# Swapping side chains on a minibinder for a LytTR-type domain

The target was an HTH LytTR-type domain-containing protein from Betaproteobacteria.

Target sequence: MESAIGWEAAHRGPESTSKRRRLALKSGSRTFLVDVEQVDWVEAAGNYLVFHAGRERYTVRLTMREMEPRLAAANIVRIHKSTFVNLDRVKSIEPIHAGDHLVTLQDGTELVMSRTYRPRVNAALFLDDSPR

Starting binder: SDDEFVKRLKNPAFARRFSANQLQAVLYRLMRGQPSGLSDEEEAAIKTVLEERKKQGASAEEIEREVEAASSLSDEQKEAGLRLVRKYLQ

The predicted pose of the binder on its target:
């Protein structure tokens, strides 16, 4: 890791090469550039994804599958066929029926994590995924 | 506490923000004991969430499919949830 990039570290700090990502999302008739790091969670609703950022809701006409790679760098992970969550917003994860889990966010929002998505979330959070 | 949560859910302004995933979480939370033993207040809270989901564009049939497909709910919880959907959204 000690390549010839010493000036870059001095210039920008540890994460200087990453840019804050913004998504073009709609609210009403307007398009907003939303910093992905401000997104708390995302849900599929009909033909749209709904982005929850604080008290704001934004939409985009894309599928979960199409959106997932755009969120890959932002610690926003798919937890359900219809849901992404920003792992930085998670307060607790508790086991529930059939290997699914209840994810509680810092603001009190509760979401279901399907067991299908548990391994990728557990790896990111270093959770023990043994059955309970 | 669940009592405070139930009280908040009966407020349509709070309940209207609930998604399909969040409905499953509410059903699990309120039915994790005895699904057929919901209090009147718990049932009213679920009613409010169901009605707000429908006002936001979900059909009763869509909500039924979501409850039936919810692996997070036991068979008993699904049956109780479907009964409430039929009771309040028909």
């Amino acid at each position: 890791m000690e390549s010839a990039i010493g000036w870059e570290a001095a210039h920008r700090g540890p994460e200087s090469t990453s840019k804050r990502r913004r998504l073009a999302l709609k609210s009403g008739s307007r398009t907003f550039l939303v910093d992905v790091e401000q997104v708390d969670w995302v849900e599929a609703a009909g033909n749209y994804l709904v982005f929850h950022a604080g008290r704001e809701r934004y939409t985009v006409r894309l599928t979960m599958r199409e959106m997932e790679p755009r969120l890959a760098a932002a610690n926003i992970v798919r937890i359900h066929k219809s849901t992404f969550v920003n792992l930085d917003r998670v307060k607790s994860i508790e086991p529930i029926h059939a290997g699914d889990h209840l994810v509680t966010l810092q603001d009190g929002t509760e979401l279901v994590m399907s067991r299908t998505y548990r391994p990728r979330v557990n790896a990111a959070l270093f959770l023990d995924d043994s059955p309970r | 506490s669940d009592d405070e949560f139930v009280k908040r859910l009966k407020n349509p302004a709070f309940a209207r923000r609930f998604s399909a995933n969040q409905l499953q979480a509410v059903l699990y939370r309120l039915m994790r004991g005895q699904p057929s033993g919901l209090s009147d207040e718990e049932e009213a809270a679920i009613k409010t969430v169901l009605e707000e989901r429908k006002k936001q564009g979900a059909s009763a049939e869509e909500i039924e499919r979501e409850v039936e497909a919810a692996s997070s709910l036991s068979d008993e919880q699904k049956e109780a949830g479907l009964r409430l959907v039929r009771k309040y959204l028909q």

All structures and binding outcomes here were computed, not measured.

## R17E + Q24G + Y28L + R29L

The binder's Arg17 lay against the target's like-charged Arg57, and Gln24 grazed target His80 and Val112. Binder Tyr28 rested on target Ile96, while Arg29 formed a salt bridge with target Glu110.

With these swaps, the binder was expected to bind far less tightly. The variant had no reliable docked position. Losing the ring and salt bridge may have outweighed any relief of charge repulsion, but no swap could be singled out.

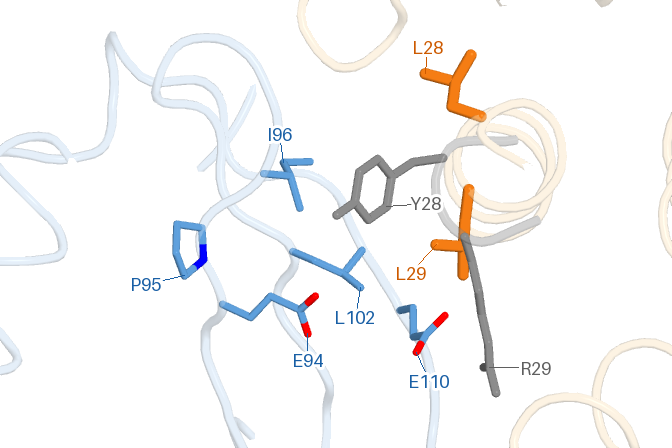
R29L and Y28L overlaid on the earlier pose near target Ile96, Leu102 and Glu110, with old side chains gray, new ones orange and target residues blue. In every panel, a dashed line is a polar contact in that particular model; a bond that most other predictions lack is treated as absent in the text.

## E42Q

Glu42, in the binder's third helix, made no lasting contact with the target.

We'd expect this variant to bind more strongly than the starting design, and it became the incumbent, the best design so far. Gln42 also stayed clear of the target, so the contacts did not explain the benefit of removing this charge.

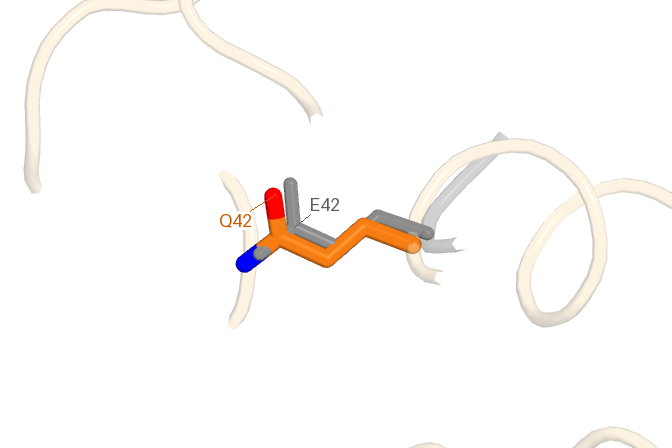
E42Q, with no target residue close enough to draw.

## S19Q + Q24N + Y28F + L73Y

Binder Ser19 lightly touched target Trp41 and Glu43, Gln24 brushed His80 and Val112, Tyr28 leaned on Ile96, and Leu73 skimmed His97.

The combination was predicted to weaken binding sharply, leaving no trustworthy pose. Phenylalanine kept the ring at 28, but the accompanying swaps obscured whether that was enough.

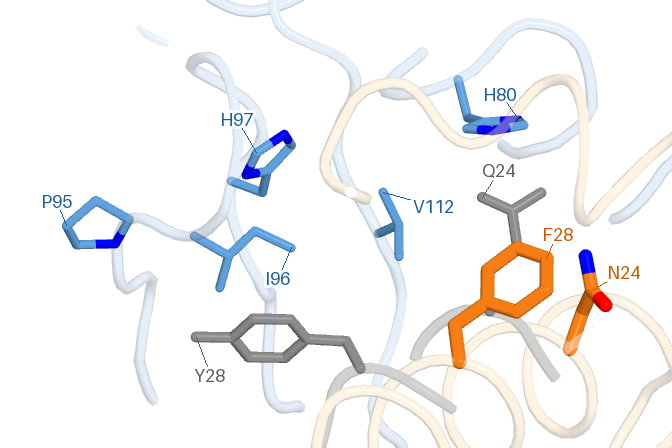
Y28F and Q24N overlaid on the earlier pose near target His80, Ile96 and Val112.

## Q24T + S72G

Binder Gln24 just reached target His80 and Val112. Ser72 sat against target Asp100 and Val112, hydrogen-bonding to Asp100 through its own backbone.

With both swaps in place, modelled binding stayed about level, and the incumbent remained. Thr24 packed against Val112, while Gly72 lost serine's packing but kept the hydrogen bond, which needs no side chain. A gain and a loss may have cancelled.

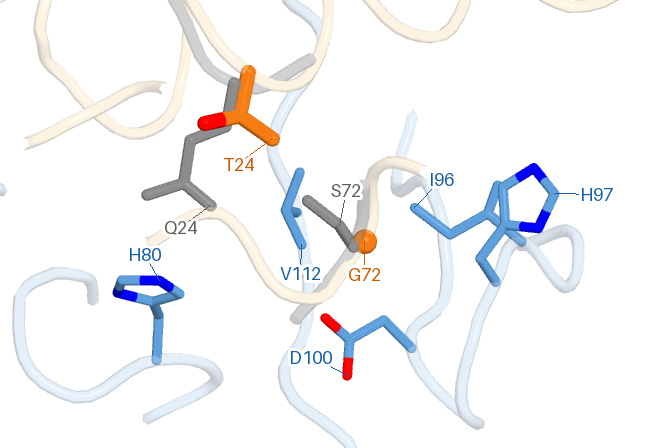
S72G and Q24T beside target His80, Asp100 and Val112.

## Y28Q

Tyr28, on the binder's second helix, covered target Ile96.

I'd call Y28Q a heavy loser for predicted binding. No convincing complex emerged. This lone swap suggested that a flexible polar amide was a poor substitute for a broad ring against greasy isoleucine.

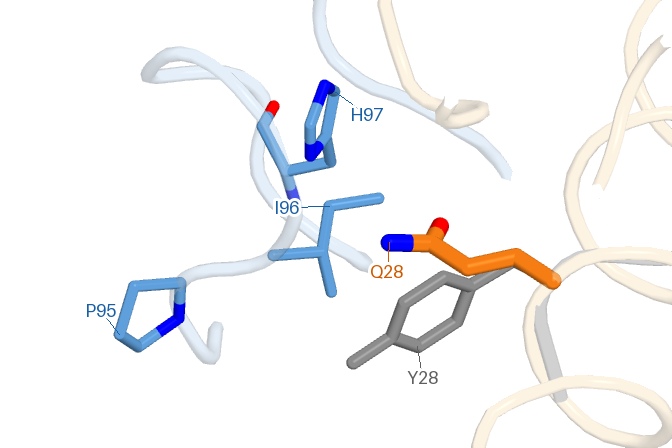
Y28Q overlaid on the earlier pose near target Pro95, Ile96 and His97.

## K7E + Y28W

Lys7, in the binder's first helix, had no persistent target contact, while Tyr28 lay on target Ile96.

With this pair, the binder was expected to bind more tightly, and both swaps were carried forward. Trp28 kept Ile96 and also reached target Leu102, whereas Glu7 stayed off the interface. The larger ring plausibly buried more hydrophobic surface, though the charge reversal at 7 could also have contributed.

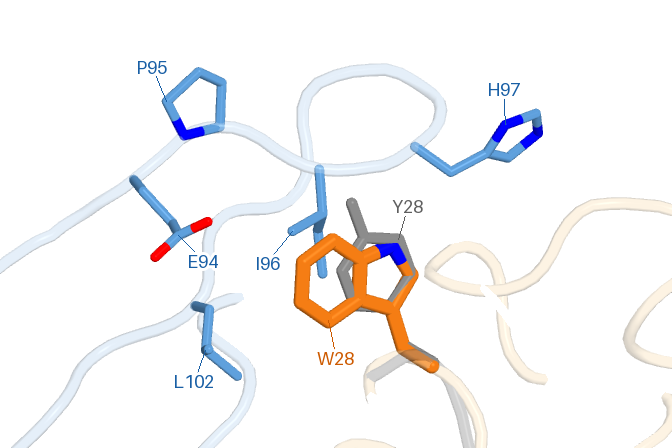
Y28W beside target Glu94, Ile96 and Leu102.

## A25G + L73Y

Binder Ala25 nestled against target Glu110, and loop residue Leu73 made glancing contact with target His97.

For this variant, we'd expect binding far weaker than the incumbent's. Its placement on the target was uncertain. Glycine removes a packing methyl group and tends to loosen helices, while tyrosine might have fitted poorly in leucine's space. Either could have been responsible.

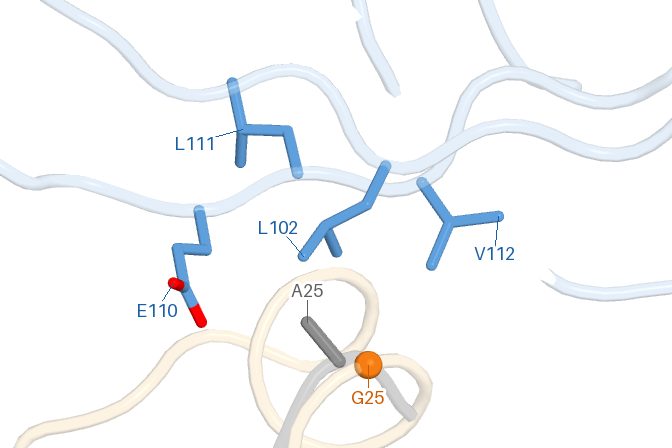
A25G beside target Leu102, Glu110, Leu111 and Val112.

## F14Y + S19N + Q24M + Q77A

Binder Ser19 rested on target Glu43, and Gln24 brushed His80 and Val112. Neither Phe14 nor Gln77 consistently touched the target.

These swaps strengthened predicted binding, making this variant the incumbent. Asn19 added a hydrogen bond to Glu43, Met24 only grazed Val112, and Tyr14 and Ala77 remained out of contact. Elsewhere, binder Gln22 picked up packing on target Leu111, while Asn21 lost its hydrogen bond to target Thr83. An amide donating to a carboxylate offered an appealing explanation, but S19N was never tested alone.

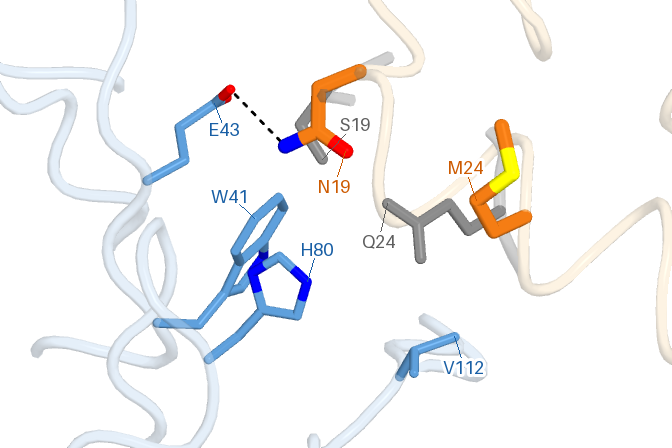
S19N and Q24M beside target Trp41, Glu43, His80 and Val112.

## L73V

The binder's Leu73 only skimmed target His97.

With Val73 in place, computed binding fell steeply, and no dependable pose was found. So light a contact hardly explained the drop. Leucine may instead have supported the loop that presents binder Ser71 and Ser72 to target Asp100, a job perhaps unsuited to either shorter valine or bulkier tyrosine.

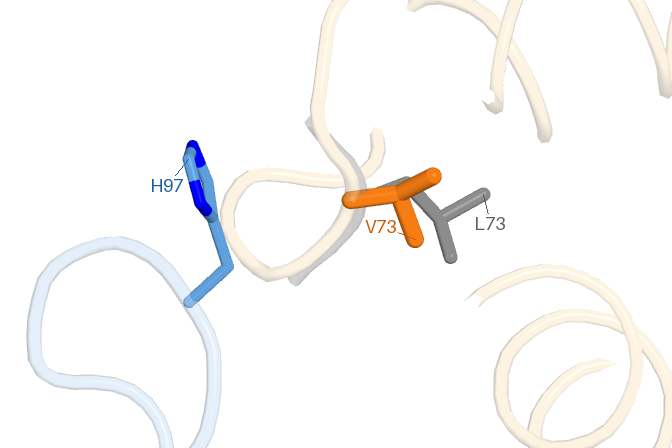
L73V overlaid on the earlier pose near target His97.

## D3E

Asp3, near the binder's N-terminus, had no stable contact with the target.

I'd call D3E neutral for predicted binding, so it was not kept. Glu3 preserved the charge and likewise stayed off the interface.

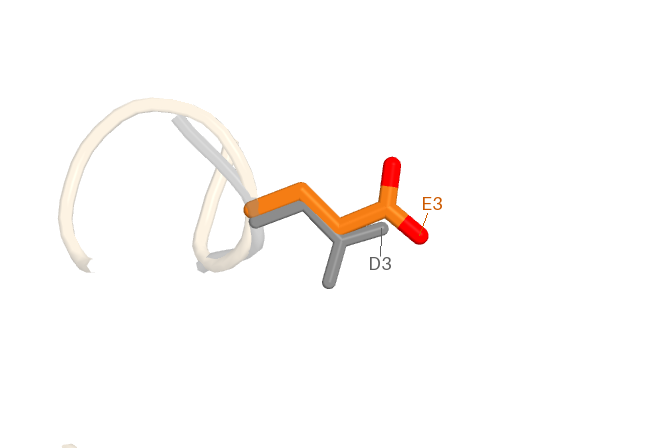
D3E, with no target residue within drawing range.

## R17W + N21D + A25K + L73V

Binder Arg17 lay against target Arg57, Ala25 against Glu110, and Leu73 at the edge of His97. Binder Asn21 packed on target Leu111 and Val112 and hydrogen-bonded to the latter's backbone.

With these swaps, the binder was expected to bind much less tightly, and it had no credible pose. Aspartate lacks asparagine's hydrogen-bond donor, and lysine needs more room than alanine. However, L73V had already caused a large predicted drop alone, so the other swaps could not be judged.

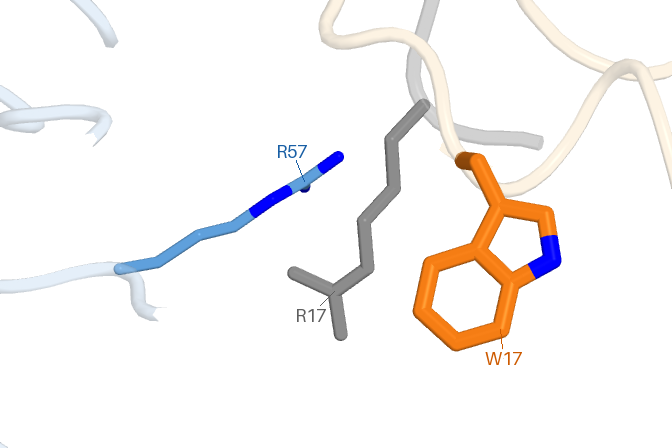
R17W overlaid on the earlier pose near target Arg57.

## A44S + E51Q

Ala44 and Glu51 both sat in the binder's third helix, without steady target contacts.

We'd expect this variant's binding to be on par with the incumbent's. Neither new side chain engaged the target, and neither swap was adopted.

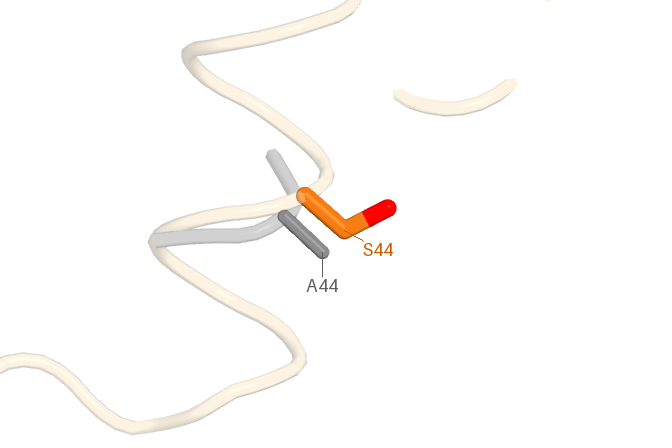
A44S, with no target residue near enough to show.

## E51Q

This variant changed only the binder's Glu51, which lay off the interface.

E51Q left predicted binding essentially unchanged, and the incumbent stood. Gln51 formed no lasting contact either. Unlike the same swap at 42, removing this charge brought no apparent benefit.

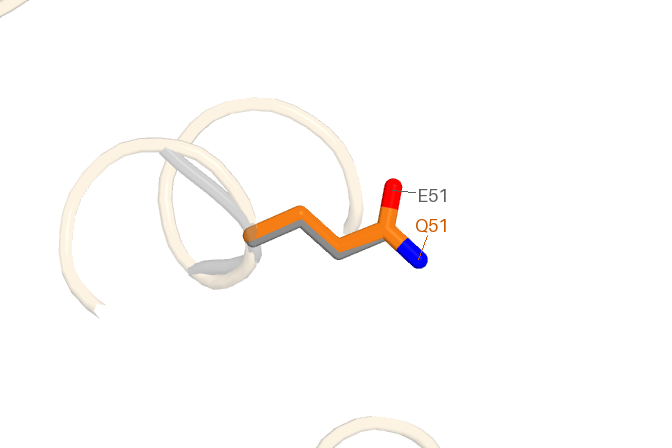
E51Q, with no target residue close enough to draw.

## A44S + Q56R

Neither Ala44 nor Gln56, both in the binder's third helix, regularly met the target.

With the pair in place, modelled binding held about level, so it was not retained. The added hydroxyl and positive charge found no steady partner on the target.

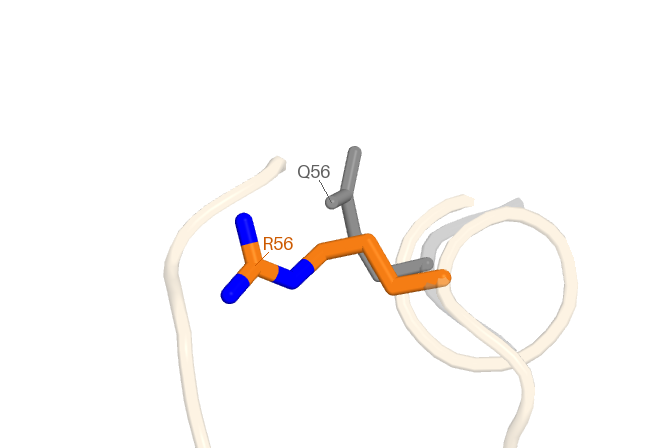
Q56R, with no target residue within drawing range.

## E51Q + E64I

Binder Glu51 and Glu64, the latter in the fourth helix, both lacked persistent target contacts.

I'd call this pair a big loser for predicted binding, and its docking was unreliable. Since E51Q alone had been neutral, suspicion fell on E64I or the combination. The contacts offered no explanation, though a branched hydrophobic residue might have disturbed the binder's own helix.

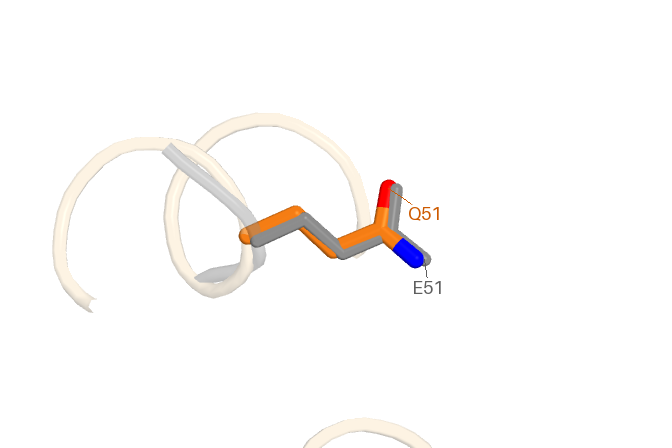
E51Q overlaid on the earlier pose, with no target residue near enough to show.

## D3E + E51Q

The binder's Asp3 and Glu51 both lay off the interface.

With these swaps, the binder was expected to bind about as tightly as the incumbent, which stayed. Neither replacement engaged the target, consistent with their neutral results separately.

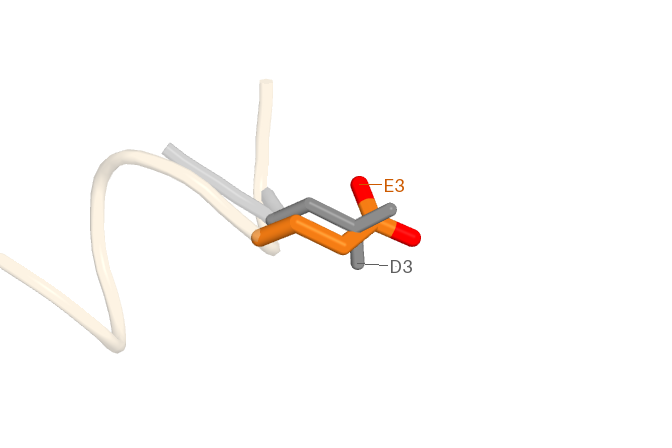
D3E, with no target residue close enough to draw.

## Q22D

Gln22, on the binder's second helix, packed against target Trp41 and Leu111.

For the Q22D variant, we'd expect binding far weaker than the incumbent's. No well-defined pose survived. Aspartate is shorter and charged, so it probably lost packing while placing a water-loving carboxylate against nonpolar side chains, in a region that also held target Glu110.

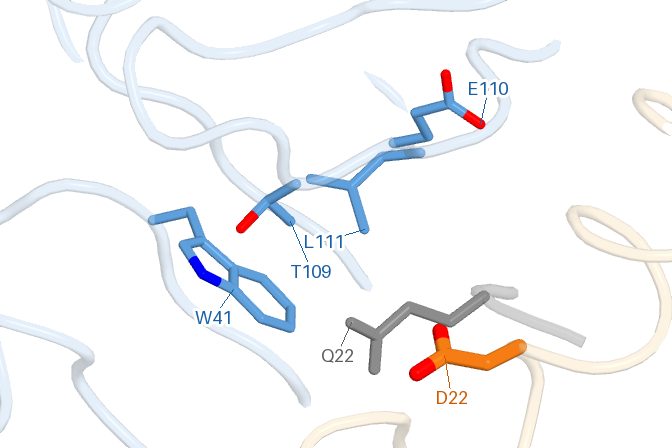
Q22D overlaid on the earlier pose near target Trp41, Thr109, Glu110 and Leu111.

## What the predictions favor

The best design carried K7E + F14Y + S19N + Q24M + Y28W + E42Q + Q77A. It had a confidently modelled interface and was predicted to bind far better than the starting design.

Final binder: SDDEFVERLKNPAYARRFNANQLMAVLWRLMRGQPSGLSDEQEAAIKTVLEERKKQGASAEEIEREVEAASSLSDEAKEAGLRLVRKYLQ

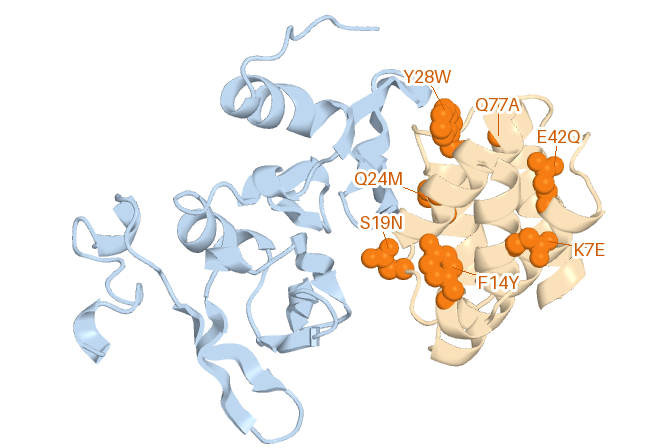
The final complex, with the target pale blue, the binder pale orange and side chains that differ from the start as orange spheres.

The predictions favor a binder whose second helix lies against the target's strands. Position 28 appears to want a large aromatic, with tryptophan spanning target Glu94, Ile96 and Leu102. Position 22 favors neutral glutamine over aspartate against target Trp41 and Leu111. Both had support from single swaps.

Around them, the best model used binder Asn19 to hydrogen-bond with target Glu43, and Asn21 with the backbone of Val112. Small Ala25 and positive Arg29 met target Glu110, while Ser71 and the backbone of Ser72 bonded to Asp100. These individual preferences were less certain, as was the cost of binder Arg17 facing target Arg57.

The predictions argue against glutamine at 28, aspartate at 22 and valine in place of Leu73, and counsel caution with isoleucine at 64. Even binder positions with little or no target contact were not always free to change.